Design review of an antibody Fv against an Enterobacteriaceae transcriptional regulatory protein

Target sequence: MPMKFKQIQAFITVAREGNMTLAAEKMGITQSGLSRLLLSLEADLSASLFERHKHGMALSEYGSAFLPYALTMPNTEQKAREEIELIRGAGKGILRIGCVSSLLTSHFIDKLAAFHQRHPQIHLRIVDRIDSELYKLLLMHDIDIALCGPLPHDEKIVVRGKI

Starting Fv, numbered sequentially along each chain: VH: QVQLQHSGGGLEQPGGSLRISCAASGFSVGGFMMSWVRQAPGKGLQWVSTIAGARSRTHYADSVRGRFTVSRDTSKNMVYLQMNSLRVEDTALYYCVKGNIYFDFWGQGTLVTVSS VL: DIQMTQSPATLSVSPGETVTLSCRASQSVMPMLAWYRHKAGQAPMILVSGQSERASGAPARFSGSGYGTEFTLTITSLQSEDFAVYYCLQLLKPPYTFGQGTKVEVK

The predicted pose of the binder on its target:
């Protein structure tokens, strides 16, 4: 009984709105369709994720425990879609840059601002870490580019330049 | 339109008691996690307590556990914070906060001052 | 308890600059983190939640990223109303904990 992303979206939307009718409207489906998605998810998990009360829907203890994991799944989907768009060369998406603190100078920040002005549809996300942490972030695909000292050899990492 | 209106703030002596309130409109407090967050003068934000779920589960910061009680009245659409055994360090601006996943909407706060 | 550490403590910048604020958790909070702007005399305002979801009503110049223990908030083209204190908050589990704040002030 595999989970479906639409069931996860239904769970998150009901959790956010606290109300079945508003959640169904936000998803662009009928309330009966939404109820079916939730019941299917609850059957798969063998747990009731909500408690109905006079004025709406509240998370159960099971729902509260599931929520952080449910929120992770749409983010992973979004990252995958962004990778496909980068390959298309559309110039859209998020560029995640990791760098060591010594490179976060006023001159580097000015270069990033100039880059953003040339590519306003690209969102820049920057983290400041030591070399070993940047290596881990690259391998985990949490950053796209690292600006740092030499890293251990790894077939998954390409050195694009030296400064 | 979502609104959170505070009441009940004021001056108390150490060891005293005070109840502060938050009246909600535009949503039902029973359908949301409702929280209290405070800011002491010159300090950052500090979470105080949360009430959530159909069975009104409560959680408290260690600094207030046993002294403060969060509650709600869904028929009046009110959230309460009963503050007993008040201390000078409880002096703060207290915010009522709405949100099921994150702290989405904040009231303007009510000032509680504890001094002799 | 999950400790949240923000850096820098204070940031002096000019209007129109781009800034990045950091928040580090003592243990993984998964995507359960939010960023707030707190201007003096006003209620805190949610800006970004989860890994990158901009809150309804938050200006487009705010963007966030991160997962687990490391999170950032980026403000592009800083406006006059952005000179304020910024907080991160973990909402994975009680006690819910804020970072100590980053004050962004005019240079």
């Amino acid at each position: 009984m595999p989970m479906k992303f639409k069931q996860i979206q239904a769970f998150i939307t009901v959790a956010r709105e606290g109300n079945m009718t508003l959640a169904a409207e936000k998803m662009g489906i009928t309330q009966s369709g939404l109820s079916r998605l939730l019941l299917s998810l609850e059957a798969d998990l063998s747990a009731s994720l909500f408690e109905r009360h006079k004025h709406g829907m509240a998370l159960s203890e099971y729902g509260s425990a599931f929520l952080p994991y449910a929120l992770t799944m749409p983010n992973t989907e979004q990252k995958a879609r962004e990778e496909i768009e980068l390959i298309r060369g559309a110039g859209k998406g998020i560029l995640r840059i990791g760098c060591v603190s010594s490179l976060l100078t006023s001159h580097f920040i000015d270069k990033l601002a100039a880059f953003h002005q040339r590519h306003p549809q690209i969102h820049l996300r920057i983290v400041d870490r030591i070399d070993s942490e940047l290596y881990k972030l690259l391998l985990m695909h949490d950053i796209d580019i690292a600006l740092c000292g030499p890293l251990p050899h790894d077939e998954k990492i390409v050195v694009r330049g030296k400064i | 339109q979502v609104q959170l209106q505070h009441s009940g703030g004021g001056l108390e002596q150490p060891g005293g008691s005070l109840r502060i309130s938050c009246a909600a409109s535009g949503f039902s407090v029973g359908g949301f996690m409702m929280s209290w967050v405070r800011q002491a003068p010159g300090k950052g934000l500090q979470w105080v307590s949360t009430i959530a779920g159909a069975r009104s589960r409560t959680h408290y910061a260690d600094s207030v556990r046993g002294r403060f009680t969060v509650s709600r009245d869904t028929s009046k659409n009110m959230v309460y914070l009963q503050m007993n055994s008040l201390r000078v360090e409880d002096t703060a601006l207290y915010y009522c906060v709405k949100g099921n996943i994150y702290f989405d909407f904040w009231g303007q706060g009510t000032l509680v001052t504890v001094s002799s | 308890d999950i400790q949240m550490t923000q850096s820098p403590a204070t940031l002096s910048v000019s209007p129109g600059e781009t800034v990045t604020l950091s928040c580090r958790a003592s243990q993984s909070v998964m995507p359960m983190l939010a960023w707030y702007r707190h201007k003096a005399g006003q209620a805190p305002m949610i800006l970004v939640s989860g890994q990158s979801e901009r809150a309804s009503g938050a200006p487009a110049r705010f963007s966030g990223s991160g997962y687990g223990t490391e999170f950032t908030l980026t403000i592009t083209s800083l406006q006059s109303e952005d000179f304020a204190v910024y907080y991160c908050l973990q909402l994975l589990k009680p006690p819910y904990t804020f970072g100590q704040g980053t004050k962004v002030e005019v240079k």

All structures, and all judgments of whether binding rises, falls or holds, are computed rather than measured.

1. As a variant of the starting design, the first reference, VH Asn100Thr is a weaker predicted binder. In CDR-H3, Asn100 hydrogen-bonds to the backbone of target Ala15. The variant cannot be placed reliably on the target; threonine is shorter and branched, and may be unable to make that bond.

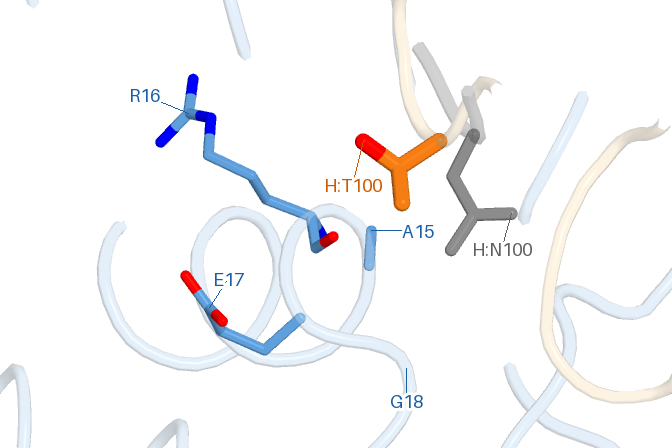
VH Asn100Thr is overlaid on the reference pose near target Ala15 and Arg16, with the old side chain gray, the new one orange and target residues blue. Dashes in these pictures mark polar contacts in a single prediction; a bond that most other predictions lack is treated as absent in the text.

2. For the variant with VH Phe32Leu, Gly53Arg and Tyr102Phe, predicted affinity falls sharply. In the reference, VH Phe32 rests against target Glu17, VH Gly53 grazes target Glu51, Ala58 and Leu59, and VH Tyr102 brushes target Leu71. No dependable binding mode emerges. Arginine may crowd a space that suits glycine, but the three effects cannot be separated.

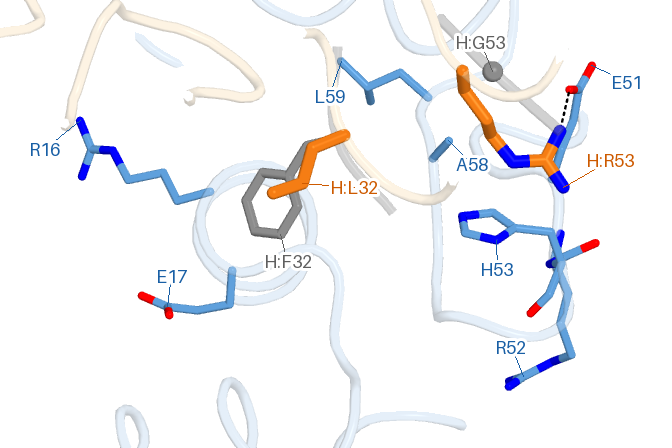
VH Gly53Arg and Phe32Leu are shown with target Glu17, Glu51, Ala58 and Leu59.

3. Carrying VH Ala54Ser and VL Pro31Val, the binder is expected to attach about as firmly as the reference. VH Ser54 keeps the backbone hydrogen bond to target Glu51 and adds one from its hydroxyl, but loses target His53. VL Val31 retains target Leu71 and reaches Asn75, while VH Arg57 gains a salt bridge to target Glu51. The extra contacts bring no net gain, and the reference stays.

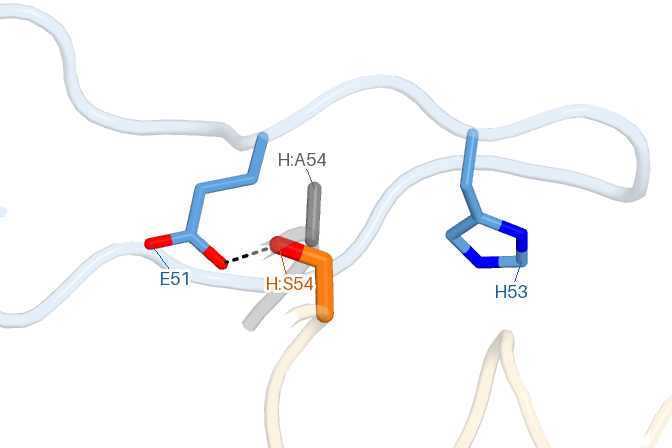
VH Ala54Ser is shown beside target Glu51 and His53.

4. The modelled interaction between the target and the VL Glu53Asp variant is essentially unaffected. Glu53, in CDR-L2, forms a salt bridge with target Arg16, whereas the shorter aspartate finds no lasting partner. That bridge therefore seems to contribute little. The mutation is not kept.

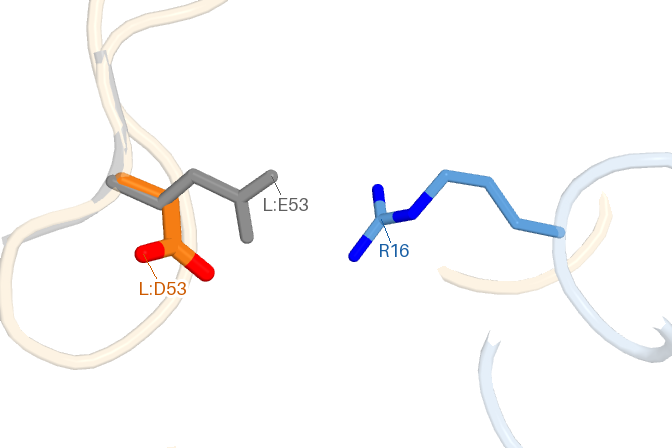
VL Glu53Asp is shown with target Arg16.

5. The VH Gly31Ile variant is set against the reference, and its predicted binding is superior. Glycine at this CDR-H1 position only skims the target, whereas isoleucine nestles against target Gly18, His53, His55, Gly56 and Met57. Filling that space with a hydrophobic side chain plausibly outweighs the loss of the backbone hydrogen bond from VH Gly30 to target His53. VH Asn100 also switches its bond from the target's Ala15 backbone to that of Arg16. This variant becomes the reference.

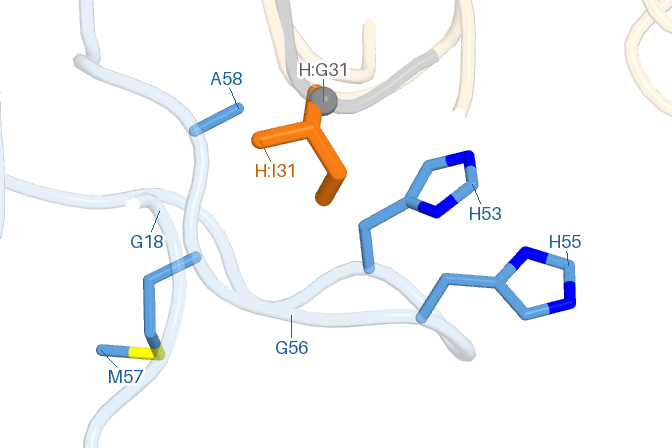
VH Gly31Ile is shown among target Gly18, His53, His55, Gly56 and Met57, with the old binder overlaid on the new pose.

6. Per the model, combining VH Gly53Val, Arg57Lys and Ile101Val probably lowers affinity. VH Arg57, in CDR-H2, offers a salt bridge to target Glu51, a hydrogen bond to the Leu59 backbone and contact with Glu61. Lysine keeps the charge but none of these, suggesting that arginine's branched guanidinium matters. VH Val53 meets target Ala58, and VH Val101 gains target Ala15 but loses Leu71. The binder also shifts, so no single cause stands out.

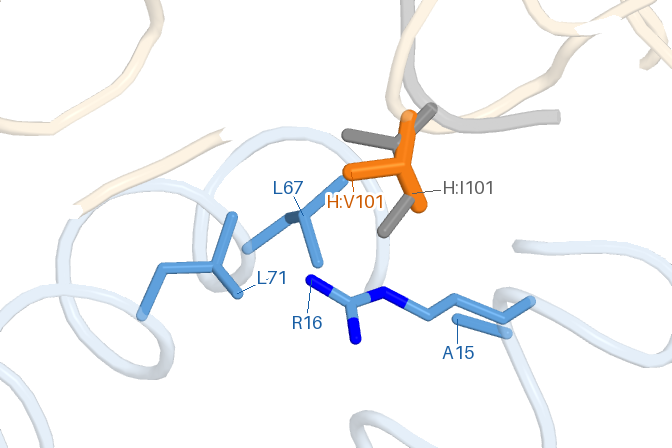
VH Ile101Val is shown with target Ala15, Arg16, Leu67 and Leu71.

7. As a variant of the reference, VH Ala54Ser alone is predicted to be an equally effective binder. The hydroxyl again hydrogen-bonds to target Glu51, replacing alanine's nonpolar contact. The pose moves, and VH Ile31 trades target Gly18 and His55 for Glu51 and Ala58. Gains and losses appear to cancel, and alanine stays.

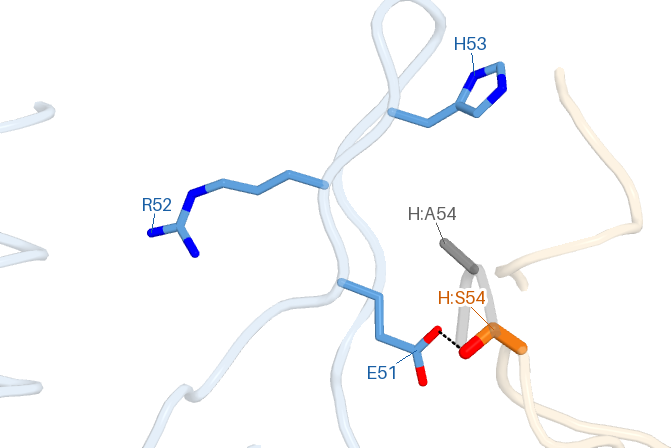
VH Ala54Ser is shown near target Glu51, Arg52 and His53.

8. For the variant with VH Arg57Val, VL Met32Leu and VL Leu92Tyr, computed affinity falls steeply. In the reference, both VL residues lie against target Pro68, with Met32 also reaching Leu71. The variant has no trustworthy pose. Valine cannot reproduce the polar bonds of VH Arg57, though reshaping the contact around target Pro68 could also be responsible.

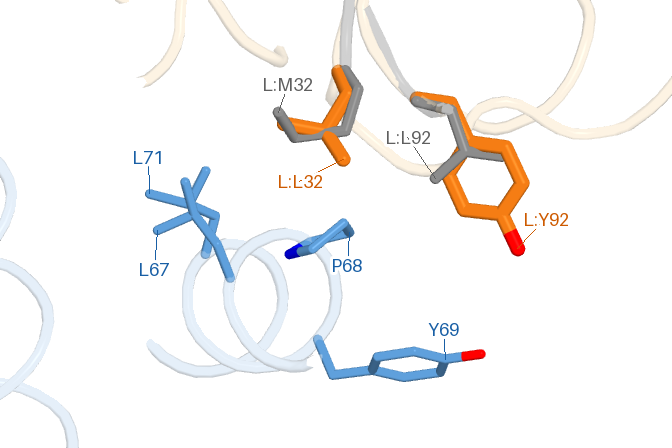
VL Met32Leu and Leu92Tyr are overlaid on the reference pose beside target Pro68, Tyr69 and Leu71.

9. Carrying VL Leu92Phe, the binder is predicted to attach less firmly. Phenylalanine in CDR-L3 touches target Pro68 just as leucine does, with no new partner. Elsewhere, VH Ile101 loses target Leu71 and VH Asn100 returns to the target's Ala15 backbone. In this background, the larger ring may slightly unsettle the neighbouring CDR-H3.

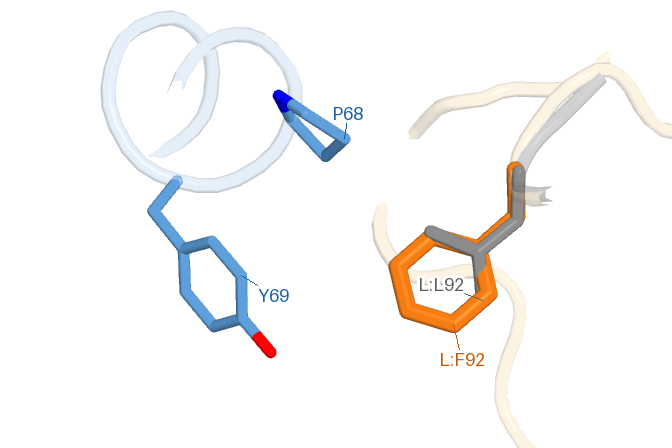
VL Leu92Phe is shown with target Pro68 and Tyr69, with the old binder overlaid on the new pose.

10. With VH Gly30Ser, VH Ile31Val and VL Gln51Ile, the modelled interaction suffers. VH Ser30 gains a hydrogen bond to target His53, but the smaller VH Val31 no longer reaches target His53 or Met57. VL Ile51 cannot make glutamine's hydrogen bond to target Asn75 and loses that contact, while VL Met30 leaves target Pro68 and Tyr69. Losses on either chain could explain the decline.

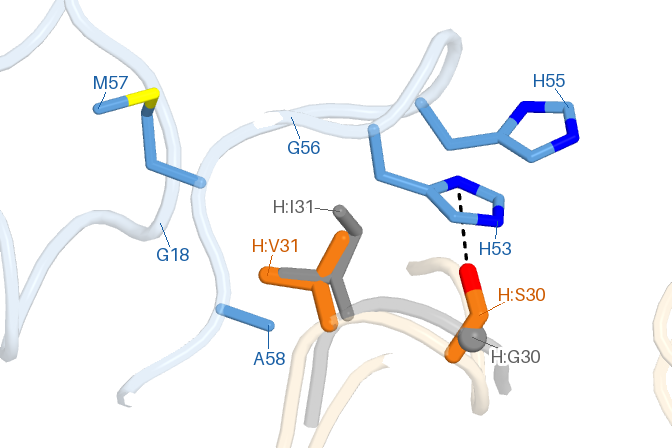
VH Ile31Val and Gly30Ser are shown with target Gly18, His53, His55 and Met57.

11. The VH Ile31Leu variant is compared with the reference, and its computed binding is inferior. Leucine keeps target His53, Gly56 and Met57 but gives up Gly18 and His55, and VH Ser28 also loses target His55. Since leucine and isoleucine are the same size, shape seems decisive: branching next to the backbone may fit this spot better.

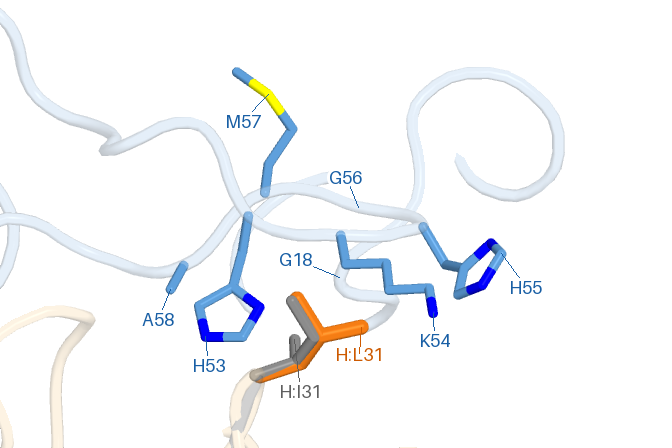
VH Ile31Leu is shown among target Gly18, His53, His55, Gly56 and Met57, with the old binder overlaid on the new pose.

12. Per the model, VH Gly30Asn probably does not alter affinity. Like glycine, asparagine makes only glancing contact with target His53 and Ala58, and VH Arg55 loses some packing against target Glu51. The position appears to tolerate a small polar side chain without using it, and the reference is unchanged.

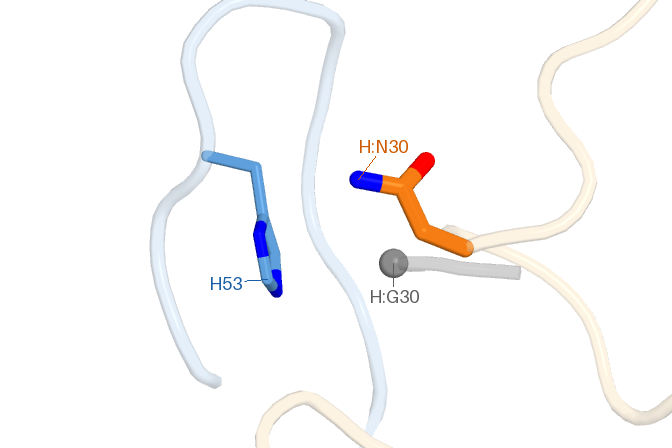
VH Gly30Asn is shown beside target His53.

13. As a variant of the reference, the combination of VH Ser28Leu, VH Arg55Leu and VL Leu92Val is a much weaker predicted binder. VH Leu28 touches target His55, as serine does. VH Leu55 forfeits arginine's salt bridge to target Glu51, and the shorter VL Val92 falls away from target Pro68. VL Met30 also loses target Pro68 and Tyr69. Weakening both the acidic and the hydrophobic site probably outweighs new VL contacts with target Asn75.

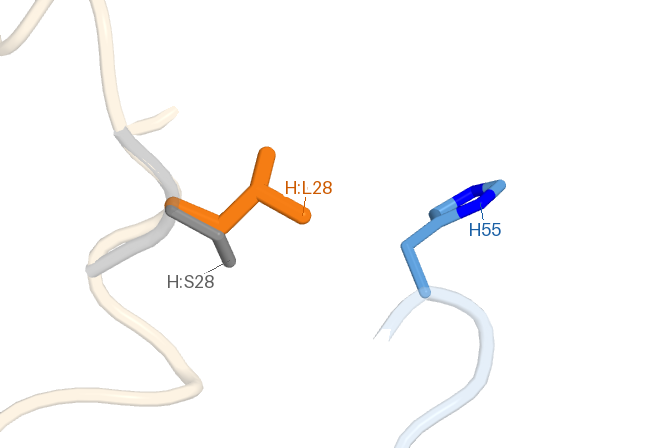
VH Ser28Leu is shown with target His55, with the old binder overlaid on the new pose.

14. For the variant with VH Ile101Met, VL Pro31Val and VL Leu92Phe, predicted affinity rises. The long, flexible VH Met101 keeps target Arg16, Leu67 and Leu71 and adds Ile12 and Ala15, spanning two helices. VL Val31 keeps target Leu71 and trades Pro68 for Thr72 and Asn75, while VL Phe92 stays against target Pro68. VH Arg57 gains a hydrogen bond to target Ser64. Methionine is a plausible driver, since Leu92Phe alone is unfavourable in variant 9, but it is not tested separately. All three mutations enter the reference.

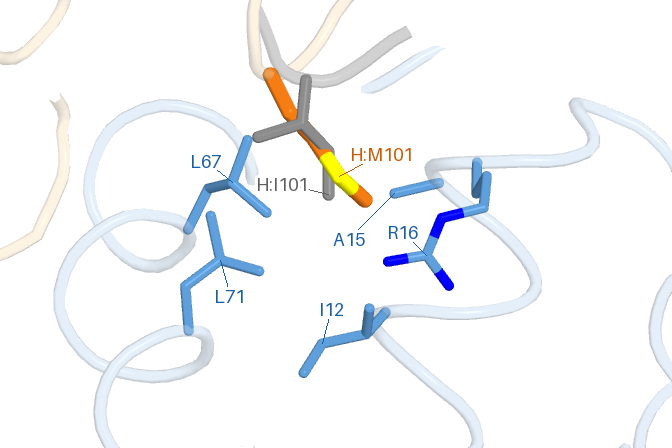
VH Ile101Met is shown with target Ile12, Ala15, Arg16, Leu67 and Leu71, with the old binder overlaid on the new pose.

15. Carrying VH Ile31Tyr and Tyr102Thr, the binder is expected to attach far less firmly. In the reference, VH Ile31 fits against target Gly18 and the turn between His53 and Ala58, and VH Tyr102 leans on target Leu71. The variant does not settle into a credible pose. Tyrosine may be too bulky for that turn, and threonine too small to replace the ring at VH 102.

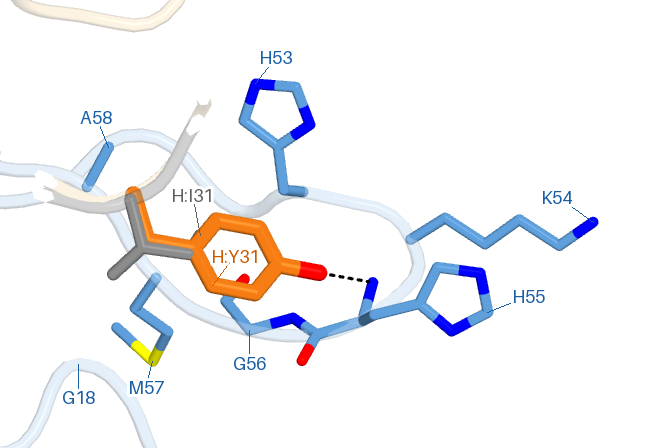
VH Ile31Tyr is shown with target Gly18, His53, His55, Gly56 and Met57.

16. With VH Ala54Ser in the current reference, the predicted interaction suffers badly. Serine again swaps nonpolar contact with target Glu51 for a hydrogen bond. Farther away, VH Tyr102 loses target Leu71 and VL Gln51 loses its backbone hydrogen bond to target Asn75. These changes do not readily explain so large a drop from a mutation that is neutral in variant 7; its effect seems to depend on the background.

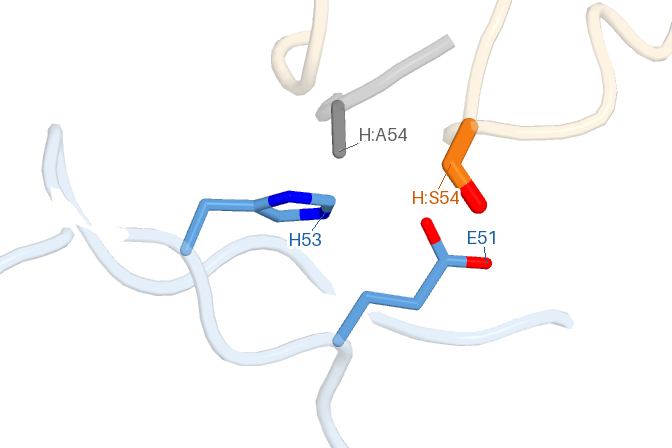
VH Ala54Ser is shown next to target Glu51 and His53.

17. The variant with VH Met33Arg and VL Met30Leu is set against the reference, and its modelled binding is superior. VL Met30 touches only target Tyr69, whereas leucine also covers Pro68 and Thr72. VL Phe92 gains target Tyr69, although VH Tyr102 loses target Leu71. Neither residue at VH 33 makes sustained target contact, so closer hydrophobic packing by CDR-L1 is the likelier cause, though an indirect role for arginine remains possible. Both mutations are kept.

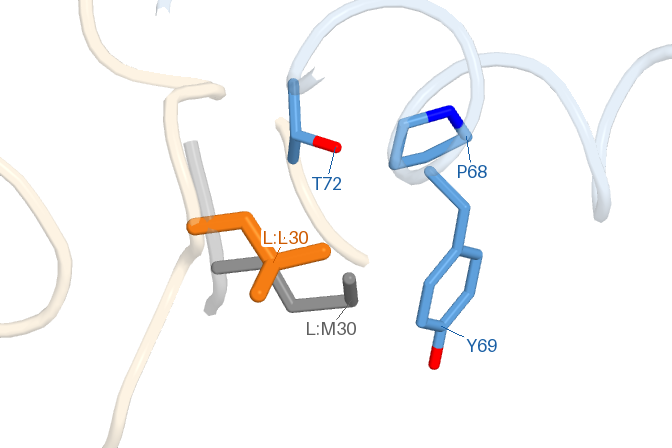
VL Met30Leu is shown with target Pro68, Tyr69 and Thr72.

Variant 17 is the best design overall, with a confidently modelled interface and far better predicted binding than the start. It carries VH Gly31Ile, Met33Arg and Ile101Met, and VL Met30Leu, Pro31Val and Leu92Phe.

Final sequence: VH: QVQLQHSGGGLEQPGGSLRISCAASGFSVGIFRMSWVRQAPGKGLQWVSTIAGARSRTHYADSVRGRFTVSRDTSKNMVYLQMNSLRVEDTALYYCVKGNMYFDFWGQGTLVTVSS VL: DIQMTQSPATLSVSPGETVTLSCRASQSVLVMLAWYRHKAGQAPMILVSGQSERASGAPARFSGSGYGTEFTLTITSLQSEDFAVYYCLQLFKPPYTFGQGTKVEVK

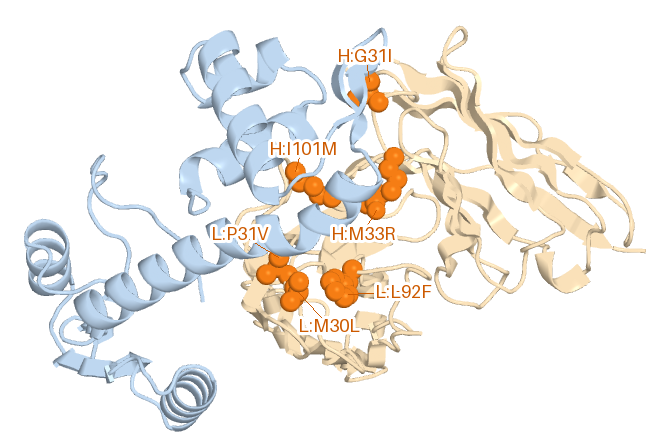
The final complex is shown with the target pale blue, the binder pale orange and side chains that differ from the start as orange spheres.

Against this target, the predictions favor well-fitted hydrophobic side chains supported by a few polar anchors. The clearest preference is isoleucine at VH 31, filling the space between target Gly18 and the His53 to Ala58 turn. Glycine and leucine do worse there, as do combinations containing valine or tyrosine. Methionine at VH 101 suits the surface formed by target Ile12, Ala15, Leu67 and Leu71. VL Leu30, Val31, Met32 and Phe92 cover the target helix from Pro68 to Asn75, although Phe92 is favored only alongside other mutations.

The polar anchors worth keeping are VH Arg55 and Arg57 at target Glu51, VH Asn100 at the target's Ala15 backbone, and VL Gln51 at target Asn75; of these, only Asn100 is tested alone. The VL Glu53 salt bridge appears dispensable, and VH 30 accepts asparagine. The predictions argue against serine at VH 54, whose extra hydrogen bond never yields a gain, and, more tentatively, against enlarging VH Gly53 or shrinking VL 92 to valine.